The starting design is a 79-residue helical minibinder that sits against a DUF6894 family protein from Rhizobium, possibly a single domain of it.

Target: MPRYYFNIVSNAATVVDPDGTELATIEDARGEAVKDARALMSQAVLSGKDISGRKIHICDEQGPLLLVVAFSETIKMAD

Starting binder: SKEEEERKLFYEMLMKFIAAVKLPEEKKEELRKELKKLSDSGFSHKEIGEKLVKKFKDDDVIFDLISNARVKFLEKINQ

Here is the predicted structure of the unmutated complex.
Amino acid sequence: MPRYYFNIVSNAATVVDPDGTELATIEDARGEAVKDARALMSQAVLSGKDISGRKIHICDEQGPLLLVVAFSETIKMAD
Amino acid sequence: SKEEEERKLFYEMLMKFIAAVKLPEEKKEELRKELKKLSDSGFSHKEIGEKLVKKFKDDDVIFDLISNARVKFLEKINQ
């Protein structure tokens, strides 16, 4: 089963995912990244921080960047 | 105990995240010392995470590292 790595990228730095997660498909990895982004934003709001400008870079074991998930695109503005 | 096992796993996971992040070694050592102090004091993984976020709230890279490690840890233990 493929292993995907979910690195958190900001203007200041990249927080590397040293372990990765075994997931069947890249579509599963996208779903995992969406869940991660939402959980991270939730924690940040409790600390008074807006981190919606961050991104998750999804890589596999070969190392190349496969997909980018922007935090802001995982949530919608409610009116 | 389950709490002690989870505390040890969280400690080990944070140590891996600290090793992988691009930060000055002095900063990594400061974070390692605080993590060890809290873990040796017998705080739960939840308490350790909360105390670290509070202590390092003004360093965005460390805040992101701790927050991402907490999200990944919860995913691992809830599977």

The structures here are computed rather than measured, so read every effect on binding as a prediction.

Helix 4 of the binder makes most of the contact. Its F63 rests against target A44, S47 and K49, and its V71 against target D36, A39 and L40. Binder D60, D64, K72 and K76 form salt bridges with target K49, R54, D36 and D19, respectively. From helix 1, binder K16, F17 and A20 meet the target loop running from V16 to D19. Each variant mutates the working design, meaning the best binder so far, and only an improvement is carried forward.

If the binder takes R70E in helix 4, the complex is predicted to form less readily. Both side chains only graze target Q43, but the backbone hydrogen bond between binder K57 and target K49 disappears. The local contacts offer no clear reason for the decline.

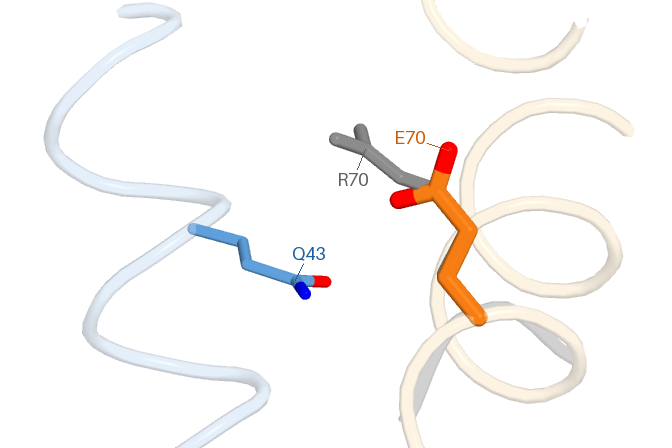
R70E beside target Q43, with the old side chain in gray, the new one in orange and the target's residues in blue. Each close-up shows one of several predicted models, with close polar atoms joined by dashes; the description keeps to bonds found in a majority of the models.

With K72T in helix 4, the modeled complex is likely far looser than with the working design. The lysine lies against target F6 and pairs with target D36. Threonine is short and uncharged, so it probably does neither, though this variant cannot be placed reliably enough to tell.

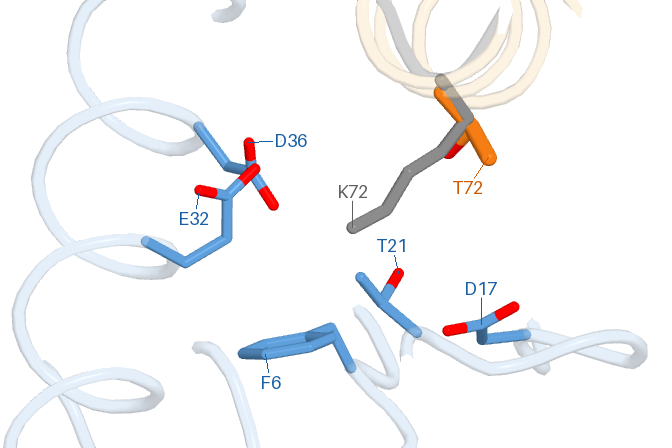
K72T with target F6, D17, T21, E32 and D36.

The K57R variant is predicted to perform better against the target, and it becomes the working design. This residue sits in the loop before helix 4 and makes a backbone hydrogen bond to target K49 either way. Arginine keeps the charge and offers more hydrogen bond donors, but the unchanged contact does not explain the gain.

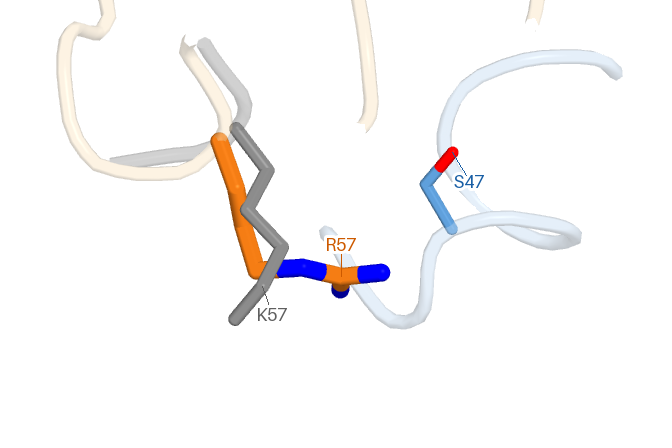
K57R beside target S47.

Next is the binder carrying K72Y, which is predicted to fall far short of the working design. The F6 packing and D36 salt bridge on the target give way to a faint touch on D17, and binder L65 leaves target V15. A rigid, neutral ring seems a poor substitute for a flexible cation here.

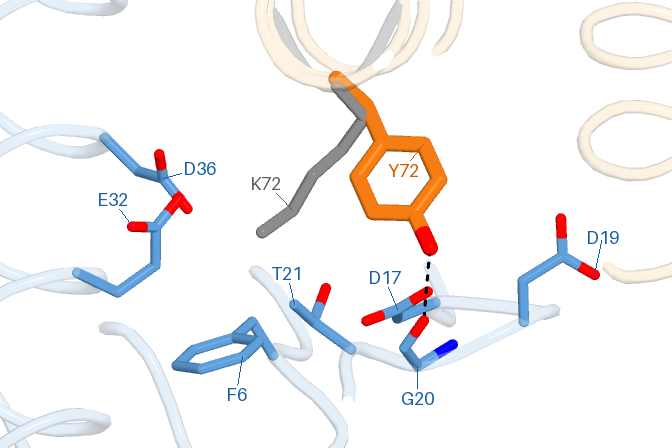
K72Y with nearby target residues, including F6, D17 and D36.

If helix 4 takes F63L, the complex is expected to form much less readily. Phenylalanine spans target A44, S47 and K49, whereas leucine hardly reaches K49. Some packing appears elsewhere, but binder R57, V61 and L65 lose their contacts with target K49, A13 and V15. Hydrophobic character alone is apparently not enough.

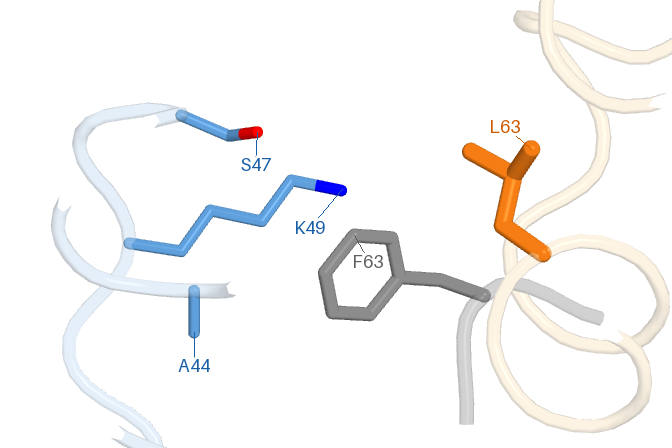
F63L against target A44, S47 and K49.

The complex bearing E75R in helix 4 is predicted to be about as tight as the working design's, so the glutamate stays. It sits near the like charges of target E32 and D36, while arginine forms salt bridges with both and a hydrogen bond to target T21. The cost of stripping water from those charges, or the lost packing of binder L65 on target V15, may cancel the benefit.

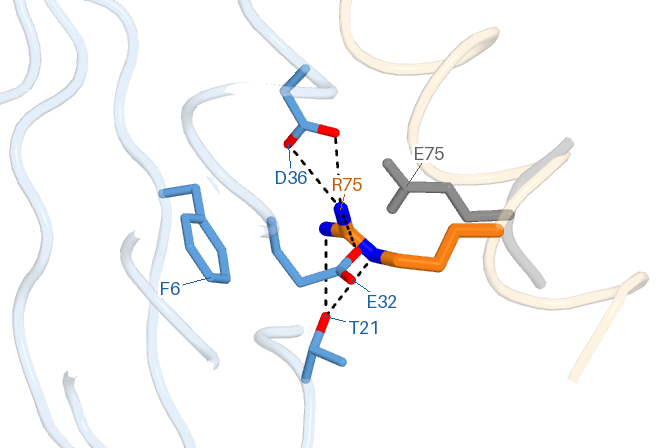
E75R with target F6, T21, E32 and D36.

The D64S variant, also in helix 4, is computed to perform worse than the working design. Aspartate leans on target R54 and pairs with its charge, while serine keeps only a hydrogen bond. Binder F17 gains contact with target V15, but the salt bridge appears to be worth more.

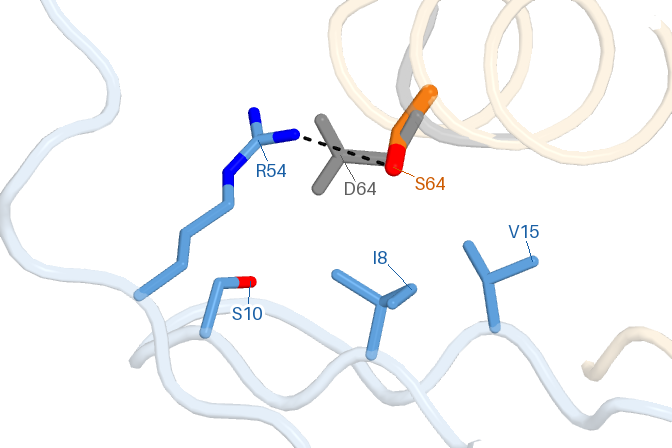
D64S with target I8, S10, V15 and R54.

Now take the binder carrying F63H, which underperforms the working design by a wide margin in predicted binding. Histidine just brushes target K49 and gives up A44 and S47, and binder R57, V61 and L65 lose the same contacts as with leucine. A smaller, more polar ring presumably cannot cover this patch.

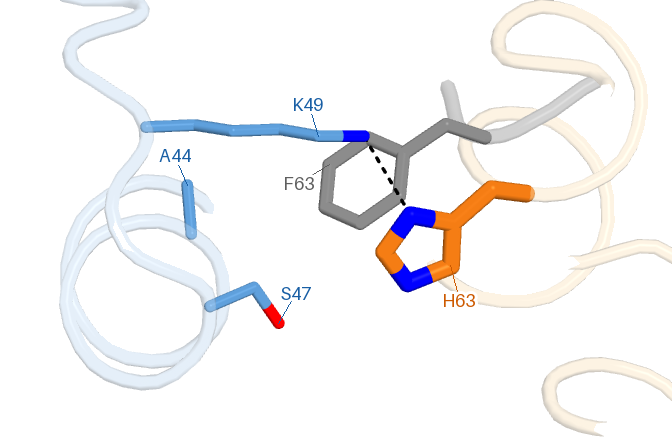
F63H against target A44, S47 and K49.

If the binder takes E75W, the modeled complex forms far less readily. Tryptophan removes the like-charge contact with target E32 and D36, hydrogen bonds to E32 and lies against E32 and K35. Those contacts look favorable and do not account for the loss, though a bulky ring may be ill suited to such a charged surface.

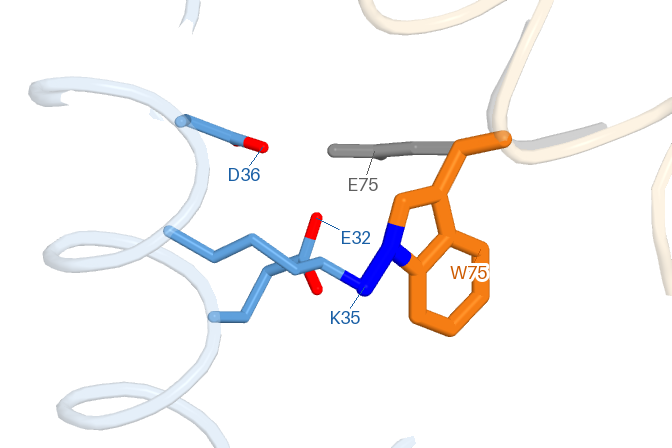
E75W with target E32, K35 and D36.

With V53L in helix 3 and S67G in helix 4 together, the complex is predicted to be tighter, and both mutations join the working design. Before and after, position 53 only skims target S47, and position 67 target L40 and Q43. The changes are elsewhere: binder R57 now lies along target K49 and hydrogen bonds to the backbone of target G48, binder A20 moves from target V16 to P18, and binder V71 leaves target A39. The binder may be settling differently, but neither mutation can be credited alone.

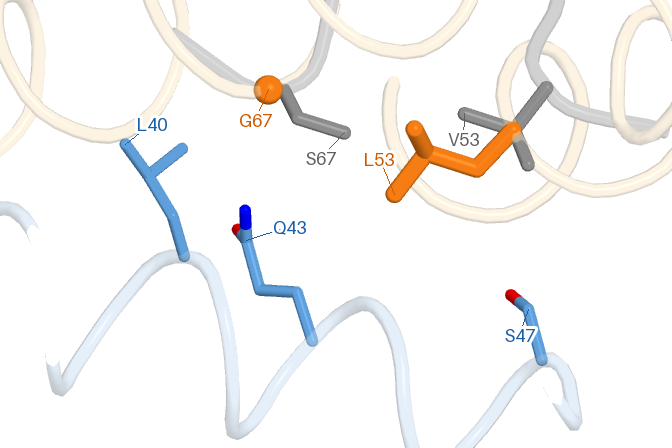
V53L and S67G with target L40, Q43 and S47.

The N68Y variant in helix 4 is expected to perform on par with the working design, and it is not kept. Asparagine touches target I8, while tyrosine spreads across F6, I8, V15, D17 and L40 and hydrogen bonds to the F6 backbone. However, binder V71 loses target D36 and binder K72 loses target F6, so the ring may gain its contacts at its neighbors' expense.

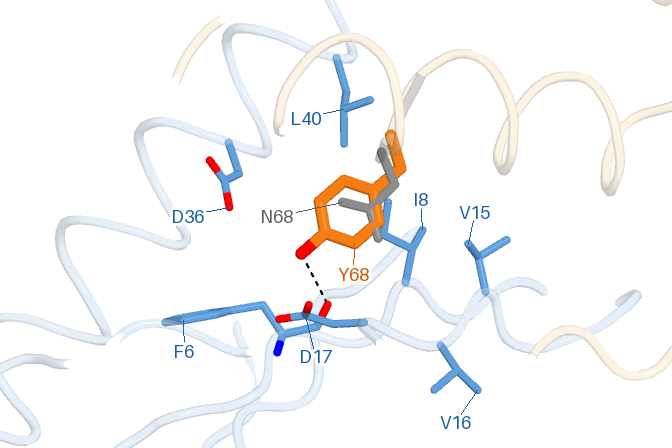
N68Y with target residues including F6, I8, V15, D17 and L40.

Here is F63L again, now on the updated working design, which it is predicted to trail by a long way. Leucine does rest on target K49 this time, but it misses A44 and S47, and binder R57 loses its new contacts with target G48 and K49. This suggests that the phenyl ring also helps seat the neighboring binder loop.

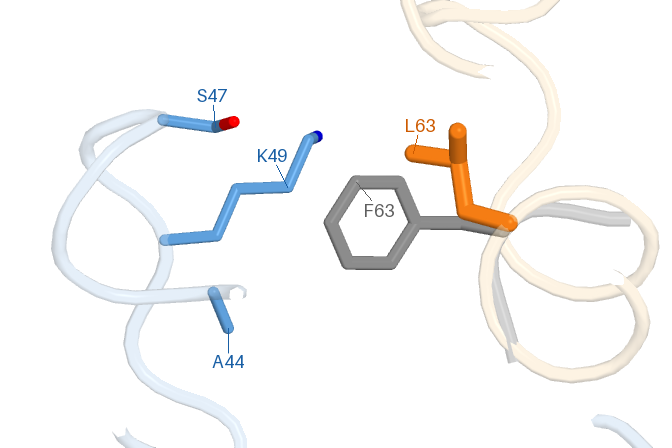
F63L with target A44, S47 and K49.

If helix 4 takes V71I, the complex is predicted to form about as readily, so valine stays. Isoleucine retains the contacts with target D36 and L40 and adds A39. There seems to be room for an extra carbon, but little reward for it.

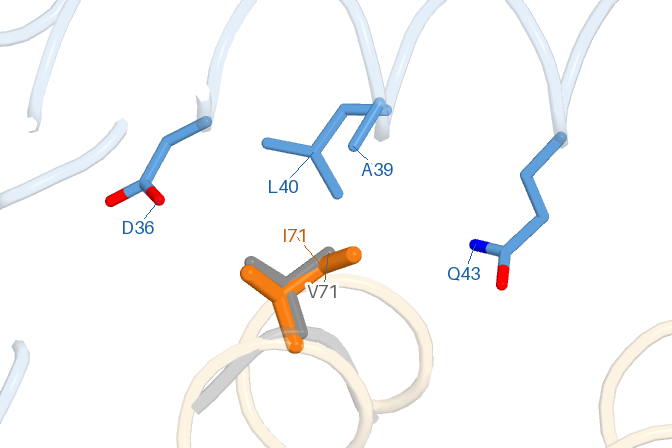
V71I against target D36, A39, L40 and Q43.

The modeled complex bearing K72E is likely looser than the working design's. Lysine's contacts with target F6 and D36 vanish, and a negative charge lands near target D17 and D19. Repulsion is a plausible cause, although the neutral threonine and tyrosine cost more in earlier backgrounds, so charge is unlikely to be the whole story.

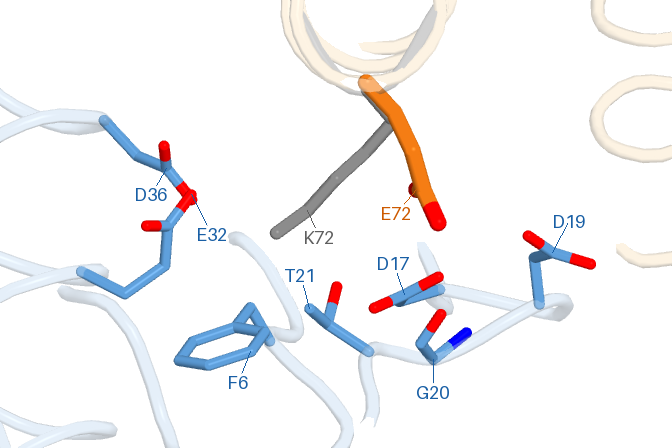
K72E with target residues including F6, D17, D19 and D36.

The V71S variant is computed to perform far worse than the working design. Valine sits snugly on target D36 and L40, which serine scarcely reaches. Binder K72 also trades target F6 and D36 for hydrogen bonds to the G20 backbone and T21. Since isoleucine is tolerated, the likely problem is the loss of nonpolar bulk against the target helix.

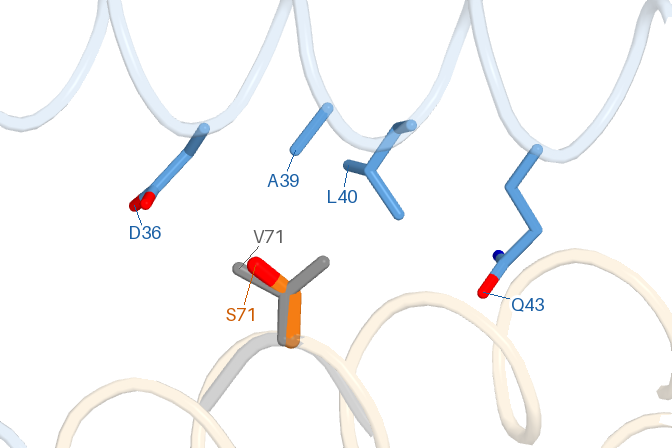
V71S against target D36, A39, L40 and Q43.

Consider the binder carrying both L53D and N68Y, which is predicted to underperform the working design. Tyrosine makes the same broad contacts as before, and aspartate, like leucine, only grazes target S47. Binder R57, however, loses its hydrogen bonds to the backbone of target S47 and G48. Because N68Y alone makes little difference, suspicion falls on L53D, whose charge may draw the arginine away.

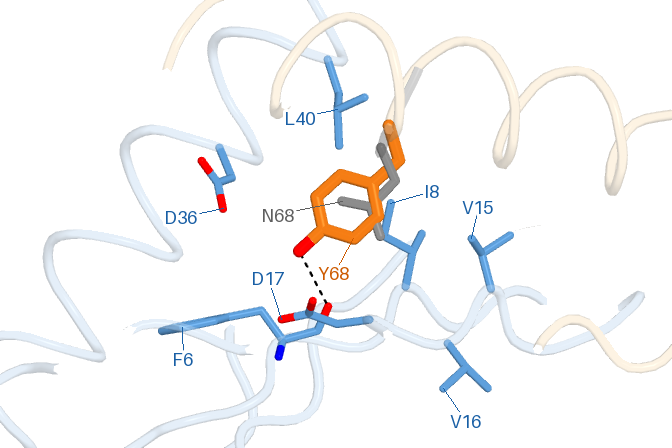
N68Y among target F6, I8, V15, V16, D17, D36 and L40.

If helix 3 takes G49N, the complex is expected to form more readily, and the mutation is carried forward. Glycine has no lasting contact with the target, whereas the asparagine amide hydrogen bonds to target Q43. Binder L53 also settles against Q43, binder M13 meets target D19, and binder D60 gains a salt bridge with target R54. These gains apparently outweigh binder R70 losing its hydrogen bond to Q43 and binder K72 leaving target F6 and D36.

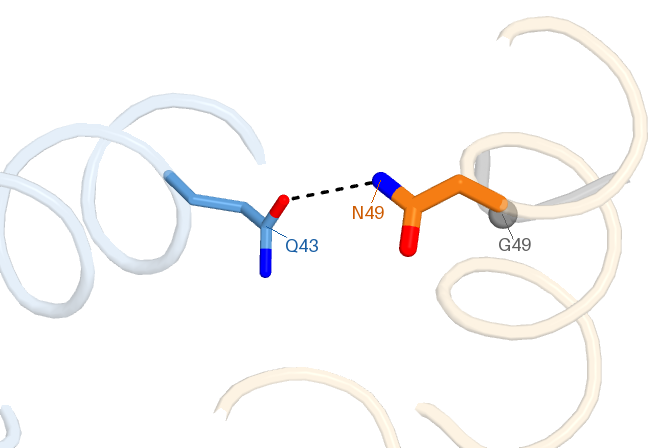
G49N beside target Q43.

With K16R in helix 1, the modeled complex is likely about as tight as the working design's, so lysine stays. Arginine preserves the salt bridge with target D19 but not the packing on P18 and D19. Binder K72 switches from target D17 back to F6 and D36, while binder D60 loses target R54, which looks like an even trade.

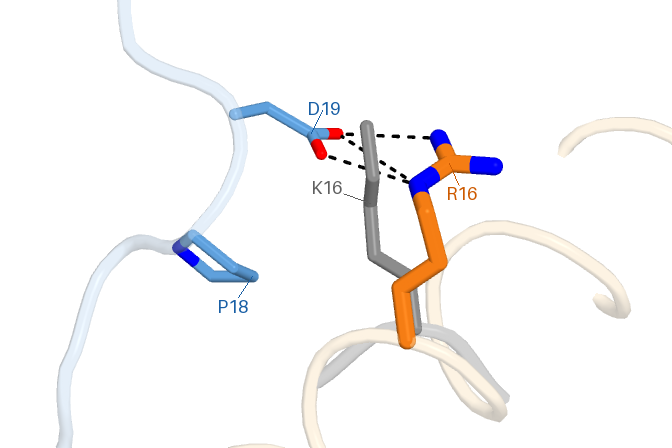
K16R with target P18 and D19.

The best design overall carries G49N, V53L, K57R and S67G. It is predicted to bind far better than the starting design, and its interface is modeled with confidence.

Final binder: SKEEEERKLFYEMLMKFIAAVKLPEEKKEELRKELKKLSDSGFSHKEINEKLLKKFRDDDVIFDLIGNARVKFLEKINQ

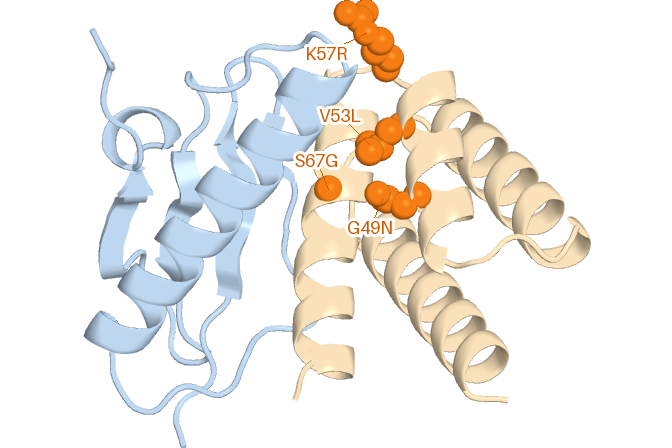
The whole final complex, with the target in pale blue, the binder in pale orange and the side chains that differ from the start as orange spheres.

For this target, the predictions favor an interface carried by binder helix 4. They call for phenylalanine at 63 over target A44, S47 and K49, a branched nonpolar side chain at 71 against target D36 and L40, and an acid at 64 facing target R54. They also favor lysine at 72, which can reach either target D36 or D17. Around that core, they prefer asparagine at binder position 49 for target Q43, arginine at 57 for the target's S47 to K49 stretch, and binder L53 with G67 as a pair. Either lysine or arginine serves at binder position 16, opposite target D19.

The binder mutations they argue against are leucine or histidine at 63, serine at 64 or 71, threonine, tyrosine or glutamate at 72, glutamate at 70, tryptophan at 75, and probably aspartate at 53. Extra contacts at 68, 71 and 75 bring no predicted gain, so a busier interface is not in itself a reason to keep a mutation.